# Reshaping a minibinder against Protein ElaA

The surface that this binder covered on ElaA, a bacterial protein, was a patchwork of helices, strands and loops. It included a glycine-rich loop with exposed backbone, a cluster of hydrophobic side chains, and a polar flank carrying glutamate and glutamine.

The target sequence: MNWSLKPWSELSTDELYELLALRAEVFVVEQTCPFQDLDGLDRQEGVWHLLGWQEGKLAAYARLMAPGISDEQGSAIGRVVTSPARRGAGLGHQLLEEAVRHCRARWPDHSIWLGAQAHLQGFYGQHGFVTEGEGYIEDDIPHIGMRRG

The starting minibinder, 94 residues long: SMEELLKEVSEDQVKVIKKLAKVSKKDREKFLDDELEIQKEKFASRPFAKLISRLLESYYRYLKRNIKEDLSDEELEEKLINNLKDYIFDFFIQ

This is the structural model for those sequences.
Amino acid sequence: MNWSLKPWSELSTDELYELLALRAEVFVVEQTCPFQDLDGLDRQEGVWHLLGWQEGKLAAYARLMAPGISDEQGSAIGRVVTSPARRGAGLGHQLLEEAVRHCRARWPDHSIWLGAQAHLQGFYGQHGFVTEGEGYIEDDIPHIGMRRG
Amino acid sequence: SMEELLKEVSEDQVKVIKKLAKVSKKDREKFLDDELEIQKEKFASRPFAKLISRLLESYYRYLKRNIKEDLSDEELEEKLINNLKDYIFDFFIQ
């Protein structure tokens, strides 16, 4: 895996196309979730794009947001996706490790927040996340907020 | 619970993978097509049936890609069994 972290202004047009294509493939096509994925945050200052490359193909992506953009207290990890073609080799663990590492490096004095599918609490717990708040339903799937220091 | 349901799905896929490794290479794609429909029907009345169906459809596309790779039967079985847990996990990390 070859990892890069870039703000909007540093993304090439090819990189931008690939990350949006991967998000669409997973959220819209595979998960059939009709929502406005292009929510206006991708170009915003304080928003960073984490790209994971395998053999020249985009295999993993997450969007990292500075404190105050998505979460009032801390940074946020969202838009977490793995390529269906590349799954099954610890890819999700690597992605979250890199995301946490970058959030801690860039915003060391802030916690990290994410919204998780409730059945993944154990996975995020392995990465230091603890549940926060009450659960909610999104797309008929239970979700819960999670935070780490 | 979802964790128990996914364990049951996973155990079924281990059985499918072991059978797949014994199917002749020319027949594997049809075997997978048939097995996908059996698996979708098995879980159709369970909680989260739509989500499980999407997982199975995604996983069987992945299986179809792997049967086309230059792998021995033993290499294929080992790869697919070793990767199954992580595949399911990576599907749900979103």

Every structure and outcome here came from computation, and none was measured by experiment.

At the start, the binder's third helix lay along target Glu30, Gln31 and Thr32. Its fourth helix crossed the target loop around Arg87 and Gly88, and its tail reached toward target Val80 and Phe123. Each candidate carried one or more swaps in the binder and was compared with the baseline, the best design up to that point.

## Phe92 to Val

Phe92, in the binder's fourth helix, rested against target His119 and Leu120, and its backbone hydrogen-bonded to target Gln117. With valine there, the predicted affinity class was unaltered, and the baseline stayed.

Val92 kept only the Leu120 contact, while nearby binder Asp90 gained a hydrogen bond to the backbone of target Leu91. Apparently a smaller hydrophobic side chain could stand in for the ring.

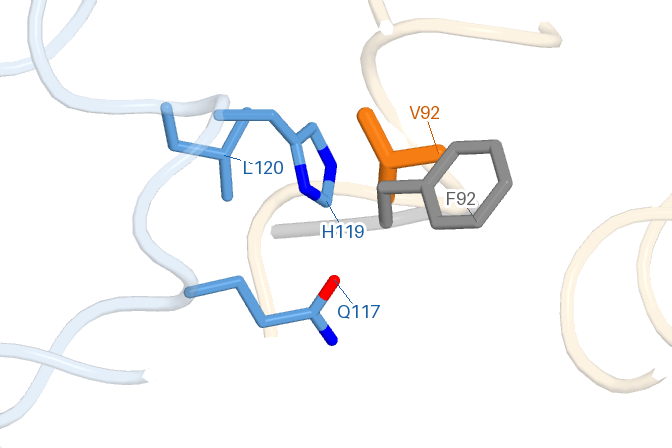
Phe92 to Val, with the old side chain in gray, the new one in orange, and target Gln117, His119 and Leu120 in blue. Each close-up shows one of several predicted models, with close polar atoms joined by dashes; the text goes by what most predictions agree on, which may be fewer bonds.

## Met2 to Leu, Phe91 to Gly, Ile93 to Tyr

Met2, in the first helix, touched target His119, and Phe91, in the fourth, lay on target Glu30, Gln31 and Arg87. In the tail, Ile93 met target Val80, Gly92 and Phe123, its backbone bonding to Tyr124. In silico, this candidate's affinity fell far below the baseline's.

No reliable bound arrangement emerged. Glycine may have stripped away packing and loosened the helix, or tyrosine may have crowded the hydrophobic cluster.

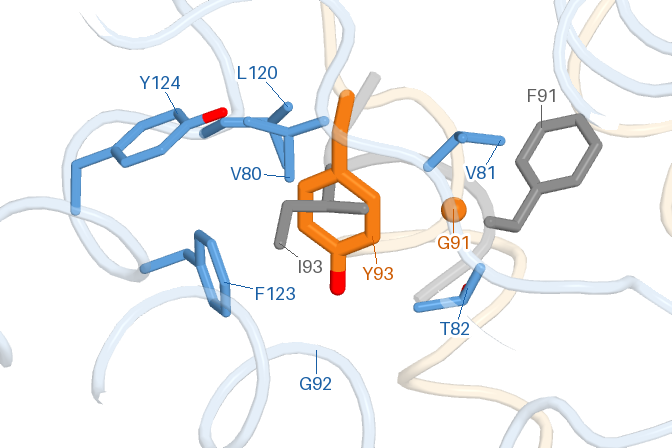
Ile93 to Tyr and Phe91 to Gly, with target Val80, Gly92, Phe123 and Tyr124.

## Tyr62 to Leu, Asp90 to Glu, Phe92 to Arg

Tyr62, in the third helix, only grazed target Pro84 and Arg87. Asp90, in the fourth, sat against target Thr82 and Arg87, hydrogen-bonding to Thr82 and the backbone of Gly88 and Gly92. Phe92 covered target His119 and Leu120. Should these swaps be made, the prediction ran, recognition would deteriorate sharply.

The binder could not be placed with confidence. Glutamate's extra length may have spoiled the fit to the loop, though arginine beside a hydrophobic patch was another suspect.

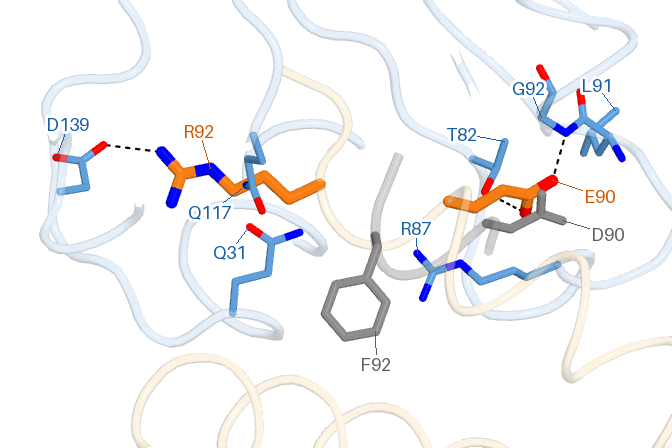
Asp90 to Glu and Phe92 to Arg, with target Thr82, Arg87, Gly92 and Gln117.

## Arg54 to Trp

From the third helix, Arg54 leaned on target Gln31 and hydrogen-bonded to its backbone and to target Thr32. Tryptophan yielded a binder expected to grip far less firmly than the baseline.

There was no trustworthy complex to inspect. The broad, rigid ring plausibly failed to fit where a flexible chain had lain.

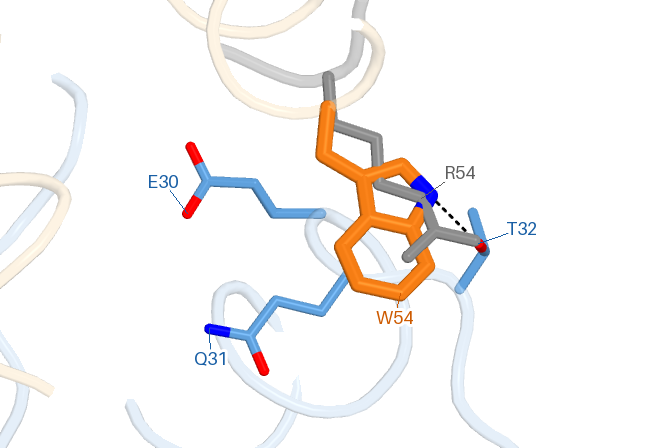
Arg54 to Trp, with target Glu30, Gln31 and Thr32.

## Asp90 to Gly, Phe91 to Arg, Gln94 to Arg

Asp90 held the target's glycine-rich loop, and Phe91 lay across target Glu30, Gln31 and Arg87. Gln94, the binder's terminal residue, touched target Val26 and Phe27 and bonded through its backbone to Gln117. So here was the deal with this candidate: it was predicted to bind far worse.

Its position on the target was uncertain. Losing the aspartate and the neighboring ring together could have undone the fourth helix's hold.

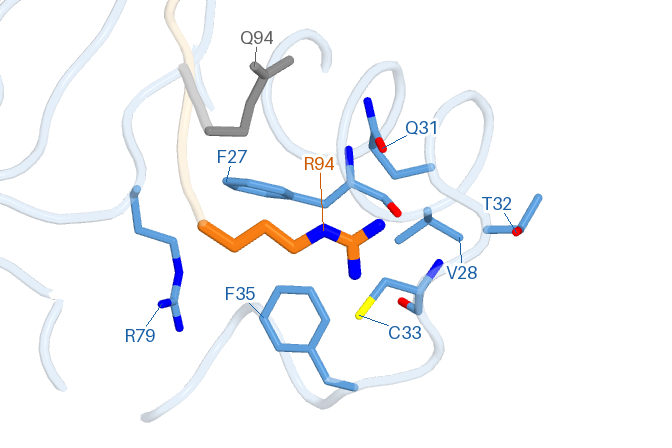
Gln94 to Arg, laid onto the earlier design's pose, with target Phe27, Gln31 and Arg79.

## Arg54 to Leu

This swap again replaced the arginine that bonded to target Gln31 and Thr32. In the calculations, the binder bearing leucine performed like the baseline, which remained the starting design.

Leu54 gave up the hydrogen bonds but still leaned on target Gln31. Those bonds therefore looked dispensable, and tryptophan's trouble was more likely its bulk or shape.

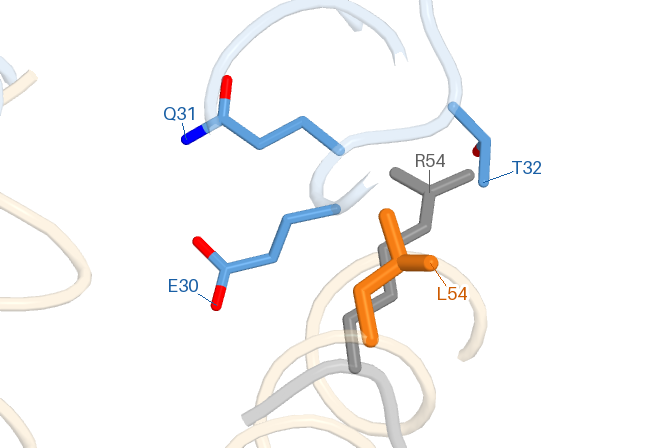
Arg54 to Leu, with target Glu30, Gln31 and Thr32.

## Phe89 to Ile

Phe89, in the fourth helix, pressed against target Gly92, Leu120 and Phe123. With isoleucine, the predicted affinity class improved, and this candidate became the baseline.

Ile89 itself kept only Phe123. Elsewhere, binder Leu6 reached target His119, and the backbone of binder Phe91 bonded to target Gln31. The smaller side chain may have let the whole binder settle more comfortably.

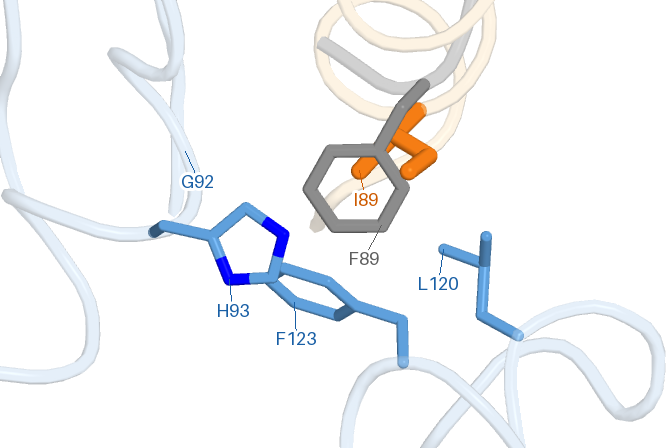
Phe89 to Ile, with target Gly92, His93, Leu120 and Phe123.

## Asp90 to Ile

Here Asp90, with its bonds to target Thr82, Gly88 and Gly92 and its contact with target Arg87, was swapped alone. In silico, affinity declined steeply relative to the baseline.

No convincing binding mode remained. A short carboxylate can accept hydrogen bonds from a loop's backbone amides and isoleucine cannot, so the swap probably left those groups without a partner.

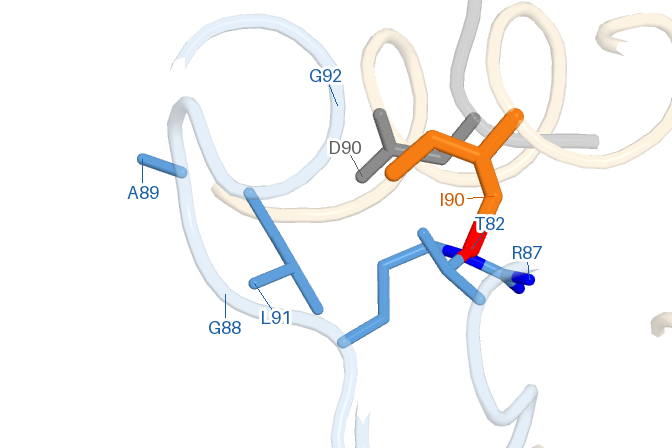
Asp90 to Ile, with target Thr82, Arg87, Gly88 and Gly92.

## Gln94 to Arg

In this baseline, Gln94 rested on target Phe27. Should arginine take its place, recognition was expected to continue about unaltered, and the swap was not kept.

Arg94 retained that contact and added a hydrogen bond to target Gln31, a backbone pairing with target Val80 and a salt bridge to target Asp139. Binder Arg61 also paired with target Glu30. The extra contacts brought no evident gain, perhaps because ordering and desolvating an arginine has a cost. The earlier candidate containing this swap had probably suffered from its other changes.

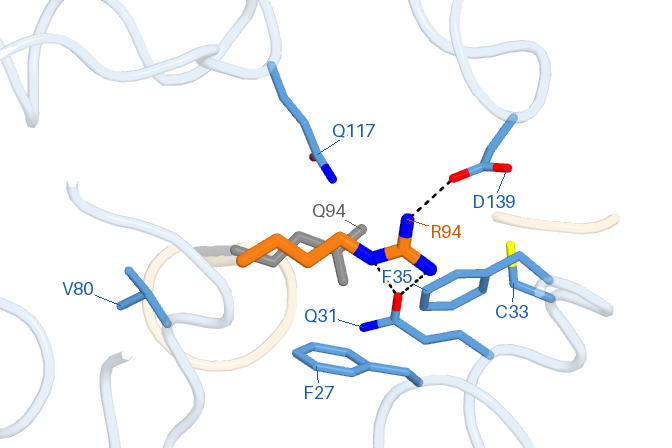
Gln94 to Arg, with target Phe27, Gln31, Val80 and Asp139.

## Leu6 to Asn, Ile89 to Val, Phe91 to Tyr

Leu6, in the first helix, touched target His119, and Ile89 touched target Phe123. Phe91 lay on target Glu30, Gln31 and Arg87, its backbone bonded to Gln31. These swaps yielded a binder modelled to grip less firmly than the baseline.

Asn6 scarcely reached His119, Tyr91 lost its hold on Gln31, and Val89 still met Phe123. Thinner packing was a likely cause, though no single swap could be blamed.

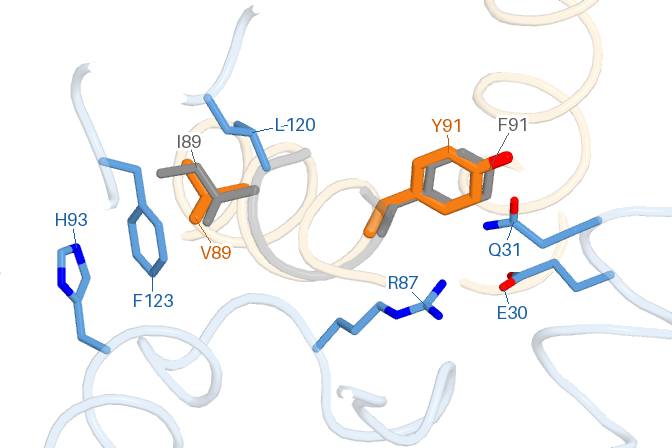
Phe91 to Tyr and Ile89 to Val, with target Glu30, Gln31, Arg87 and Phe123.

## Phe48 to Tyr, Asn83 to Glu, Ile93 to Leu

Phe48, in a binder loop, sat on target Pro142. Asn83, in the fourth helix, met target Gly88, and Ile93 met target Val80, Gly92 and Phe123. Here was the deal this time: predicted binding was better, and all three swaps entered the baseline.

Tyr48 and Glu83 kept their predecessors' partners, and Leu93 kept Val80 and Phe123. Binder Arg61 gained a salt bridge to target Glu30, Ile89 reached target Leu120, and Gln94 bonded to target His143, although Asp90 let go of target Thr82. The group may have shifted the binder into a better overall fit.

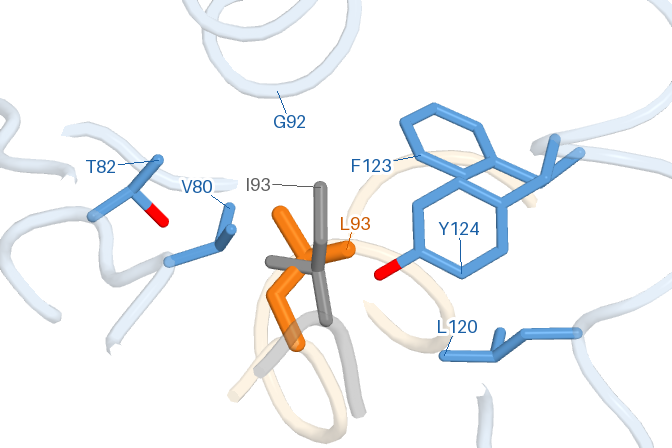
Ile93 to Leu, with target Val80, Gly92 and Phe123.

## Tyr87 to Ile, Phe91 to His, Phe92 to Glu

Along the fourth helix, Tyr87 covered target Arg87 and Gly88, Phe91 engaged target Glu30, Gln31 and Arg87, and Phe92 covered target His119 and Leu120. The binder bearing these swaps was computed to underperform the baseline by a wide margin.

It found no dependable placement. Removing so much aromatic surface while putting a charge beside target Leu120 probably cost too much hydrophobic contact.

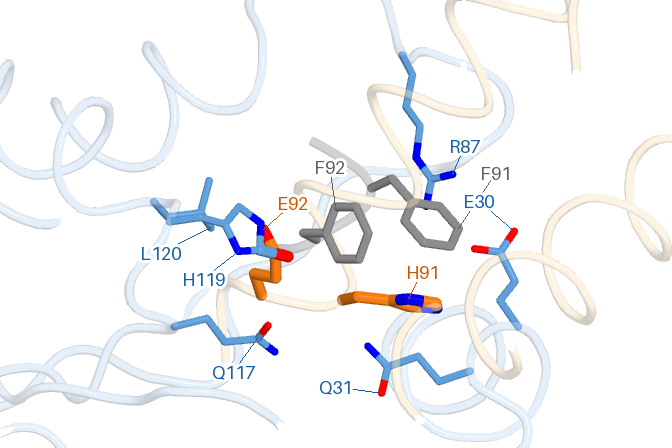
Phe92 to Glu and Phe91 to His, with target Glu30, Arg87, His119 and Leu120.

## Met2 to Thr, Phe92 to Trp, Leu93 to Phe

Met2 touched target His119, Phe92 touched target His119 and Leu120, and Leu93 nestled against target Val80 and Phe123. The predicted affinity class for this candidate was severely compromised.

The modelled complex was too uncertain to read. Enlarging two adjacent side chains may have overfilled the space at the hydrophobic cluster.

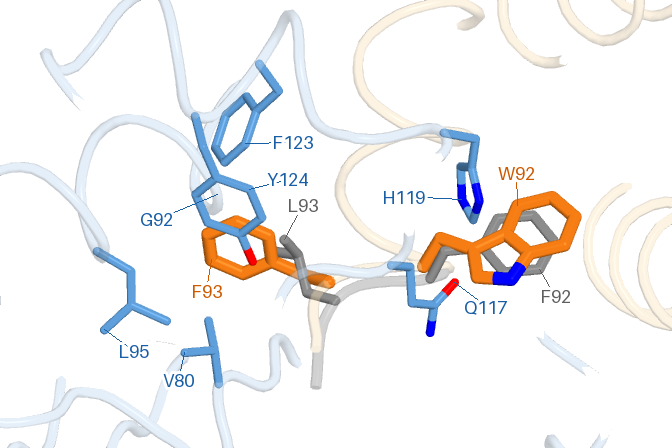
Leu93 to Phe and Phe92 to Trp, with target Val80, His119, Phe123 and Tyr124.

## Leu6 to His, Tyr87 to Ile, Gln94 to Glu

Leu6 lay on target His119, and Tyr87 on target Arg87 and Gly88. Gln94 paired backbones with target Val80 and bonded to target His143. In silico, affinity declined relative to the baseline.

His6 now hydrogen-bonded to His119, and Glu94 added a bond to target Gln117. However, binder Asp86, Ile87 and Asp90 all lost contact with target Gly88. Loosening that loop may have outweighed the gains.

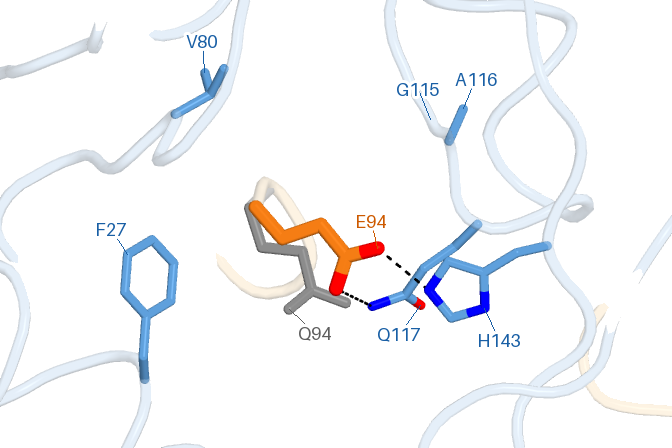
Gln94 to Glu, with target Val80, Gln117 and His143.

## Glu3 to Asp, Ser45 to Asn, Leu51 to Ile

Glu3, in the first helix, only brushed target His119, and Ser45, in a loop, had no lasting partner on the target. Leu51, in the third helix, touched target Ile141. Should these swaps be made, recognition was predicted to improve, and all three were carried forward.

Asp3 settled against His119, Ile51 spanned target Gln31 and Ile141, and Asn45 still made no steady contact. Snugger packing at the edges was a plausible reason, with the credit belonging to the group.

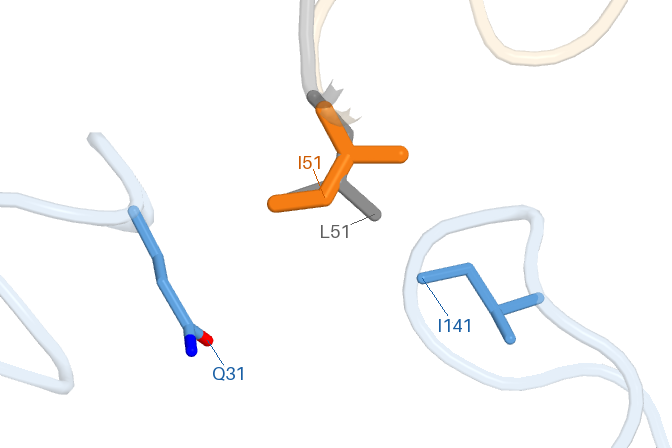
Leu51 to Ile, with target Gln31 and Ile141.

## Tyr48 to Ile, Arg61 to Glu, Leu93 to Phe

Tyr48 rested on target Pro142, Arg61 reached from the third helix to form a salt bridge with target Glu30, and Leu93 met target Val80 and Phe123. The swaps yielded a binder predicted to grip far less firmly.

Ile48 left Pro142, and the salt bridge vanished, with like charges now possibly repelling. Phe93 added contacts with target Thr82 and Gly92, but these could have reflected crowding as easily as fit.

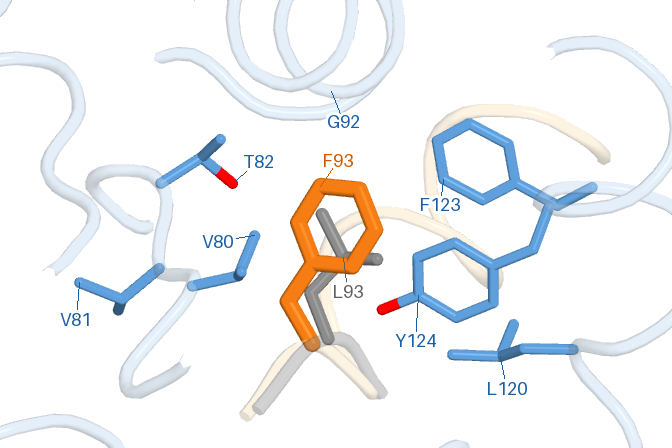
Leu93 to Phe, with target Val80, Thr82, Gly92 and Phe123.

## Met2 to Leu, Arg65 to Lys, Leu93 to Ile

Met2 touched target His119, Arg65 in the third helix bonded to the backbone of target Pro84, and Leu93 sat against target Val80 and Phe123. So here was the deal: modelled binding was worse than the baseline's.

Leu2 kept His119, but Lys65 lost the backbone bond. Ile93 added target Gly92, while binder Ile89 left target Leu120 and Gln94 lost its bonds to target Gln117 and His143. That partly reversed the changes seen when Leu93 arrived, suggesting that branching at this position influenced how the tail sat.

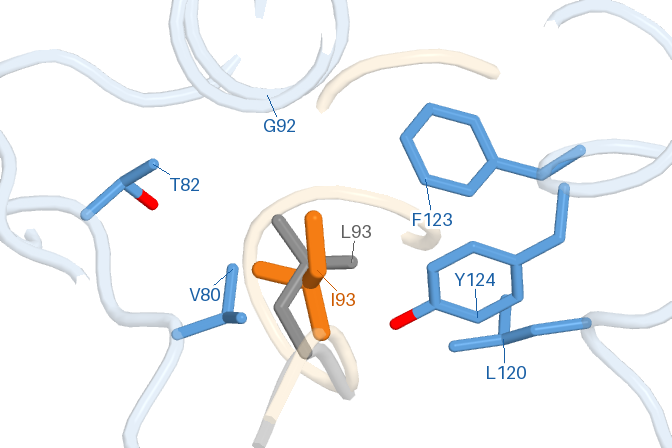
Leu93 to Ile, with target Val80, Gly92, Leu120 and Phe123.

## The resulting design

The best design combined Glu3 to Asp, Ser45 to Asn, Phe48 to Tyr, Leu51 to Ile, Asn83 to Glu, Phe89 to Ile and Ile93 to Leu. It was predicted to bind far better than the start, with a confidently modelled interface.

Its sequence: SMDELLKEVSEDQVKVIKKLAKVSKKDREKFLDDELEIQKEKFANRPYAKIISRLLESYYRYLKRNIKEDLSDEELEEKLINELKDYIIDFFLQ

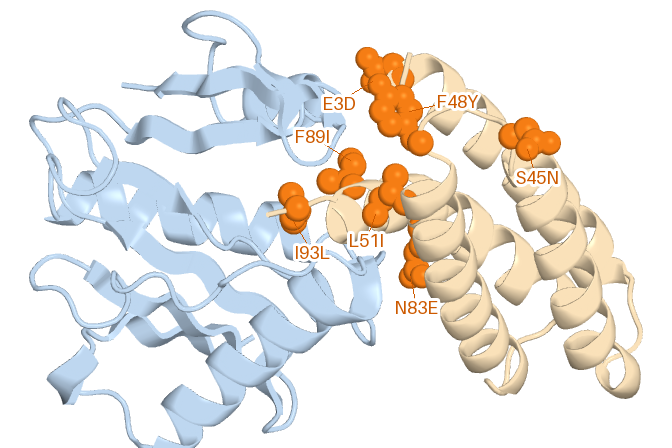
The whole final complex, with the target in pale blue, the binder in pale orange, and side chains that differ from the start as orange spheres.

## What ElaA wanted from a binder

The predictions favored an interface centered on binder positions 89 to 94. Aspartate at 90 faced the backbone of the target's glycine-rich loop, and every candidate replacing it fared far worse, including one that changed nothing else. Around it, they favored isoleucine over phenylalanine at 89, phenylalanine at 91, a hydrophobic residue such as phenylalanine or valine at 92, and leucine at 93. The preferences at 91 and 93 rested on combined swaps. Position 94 accepted glutamine or arginine.

Farther out, the favored design had isoleucine at 51, an aromatic ring at 48 on target Pro142, and arginines at 61 and 65 facing target Glu30 and Pro84, again on evidence from grouped swaps. Binder position 54 accepted arginine or leucine.

The predictions argued against tryptophan at 54 and, less directly, against aromatic rings at 93, charges at 92 and an acid at 61. Overall, they favored hydrophobic side chains of fitting size and an intact hold on the target's loop over simply adding polar contacts.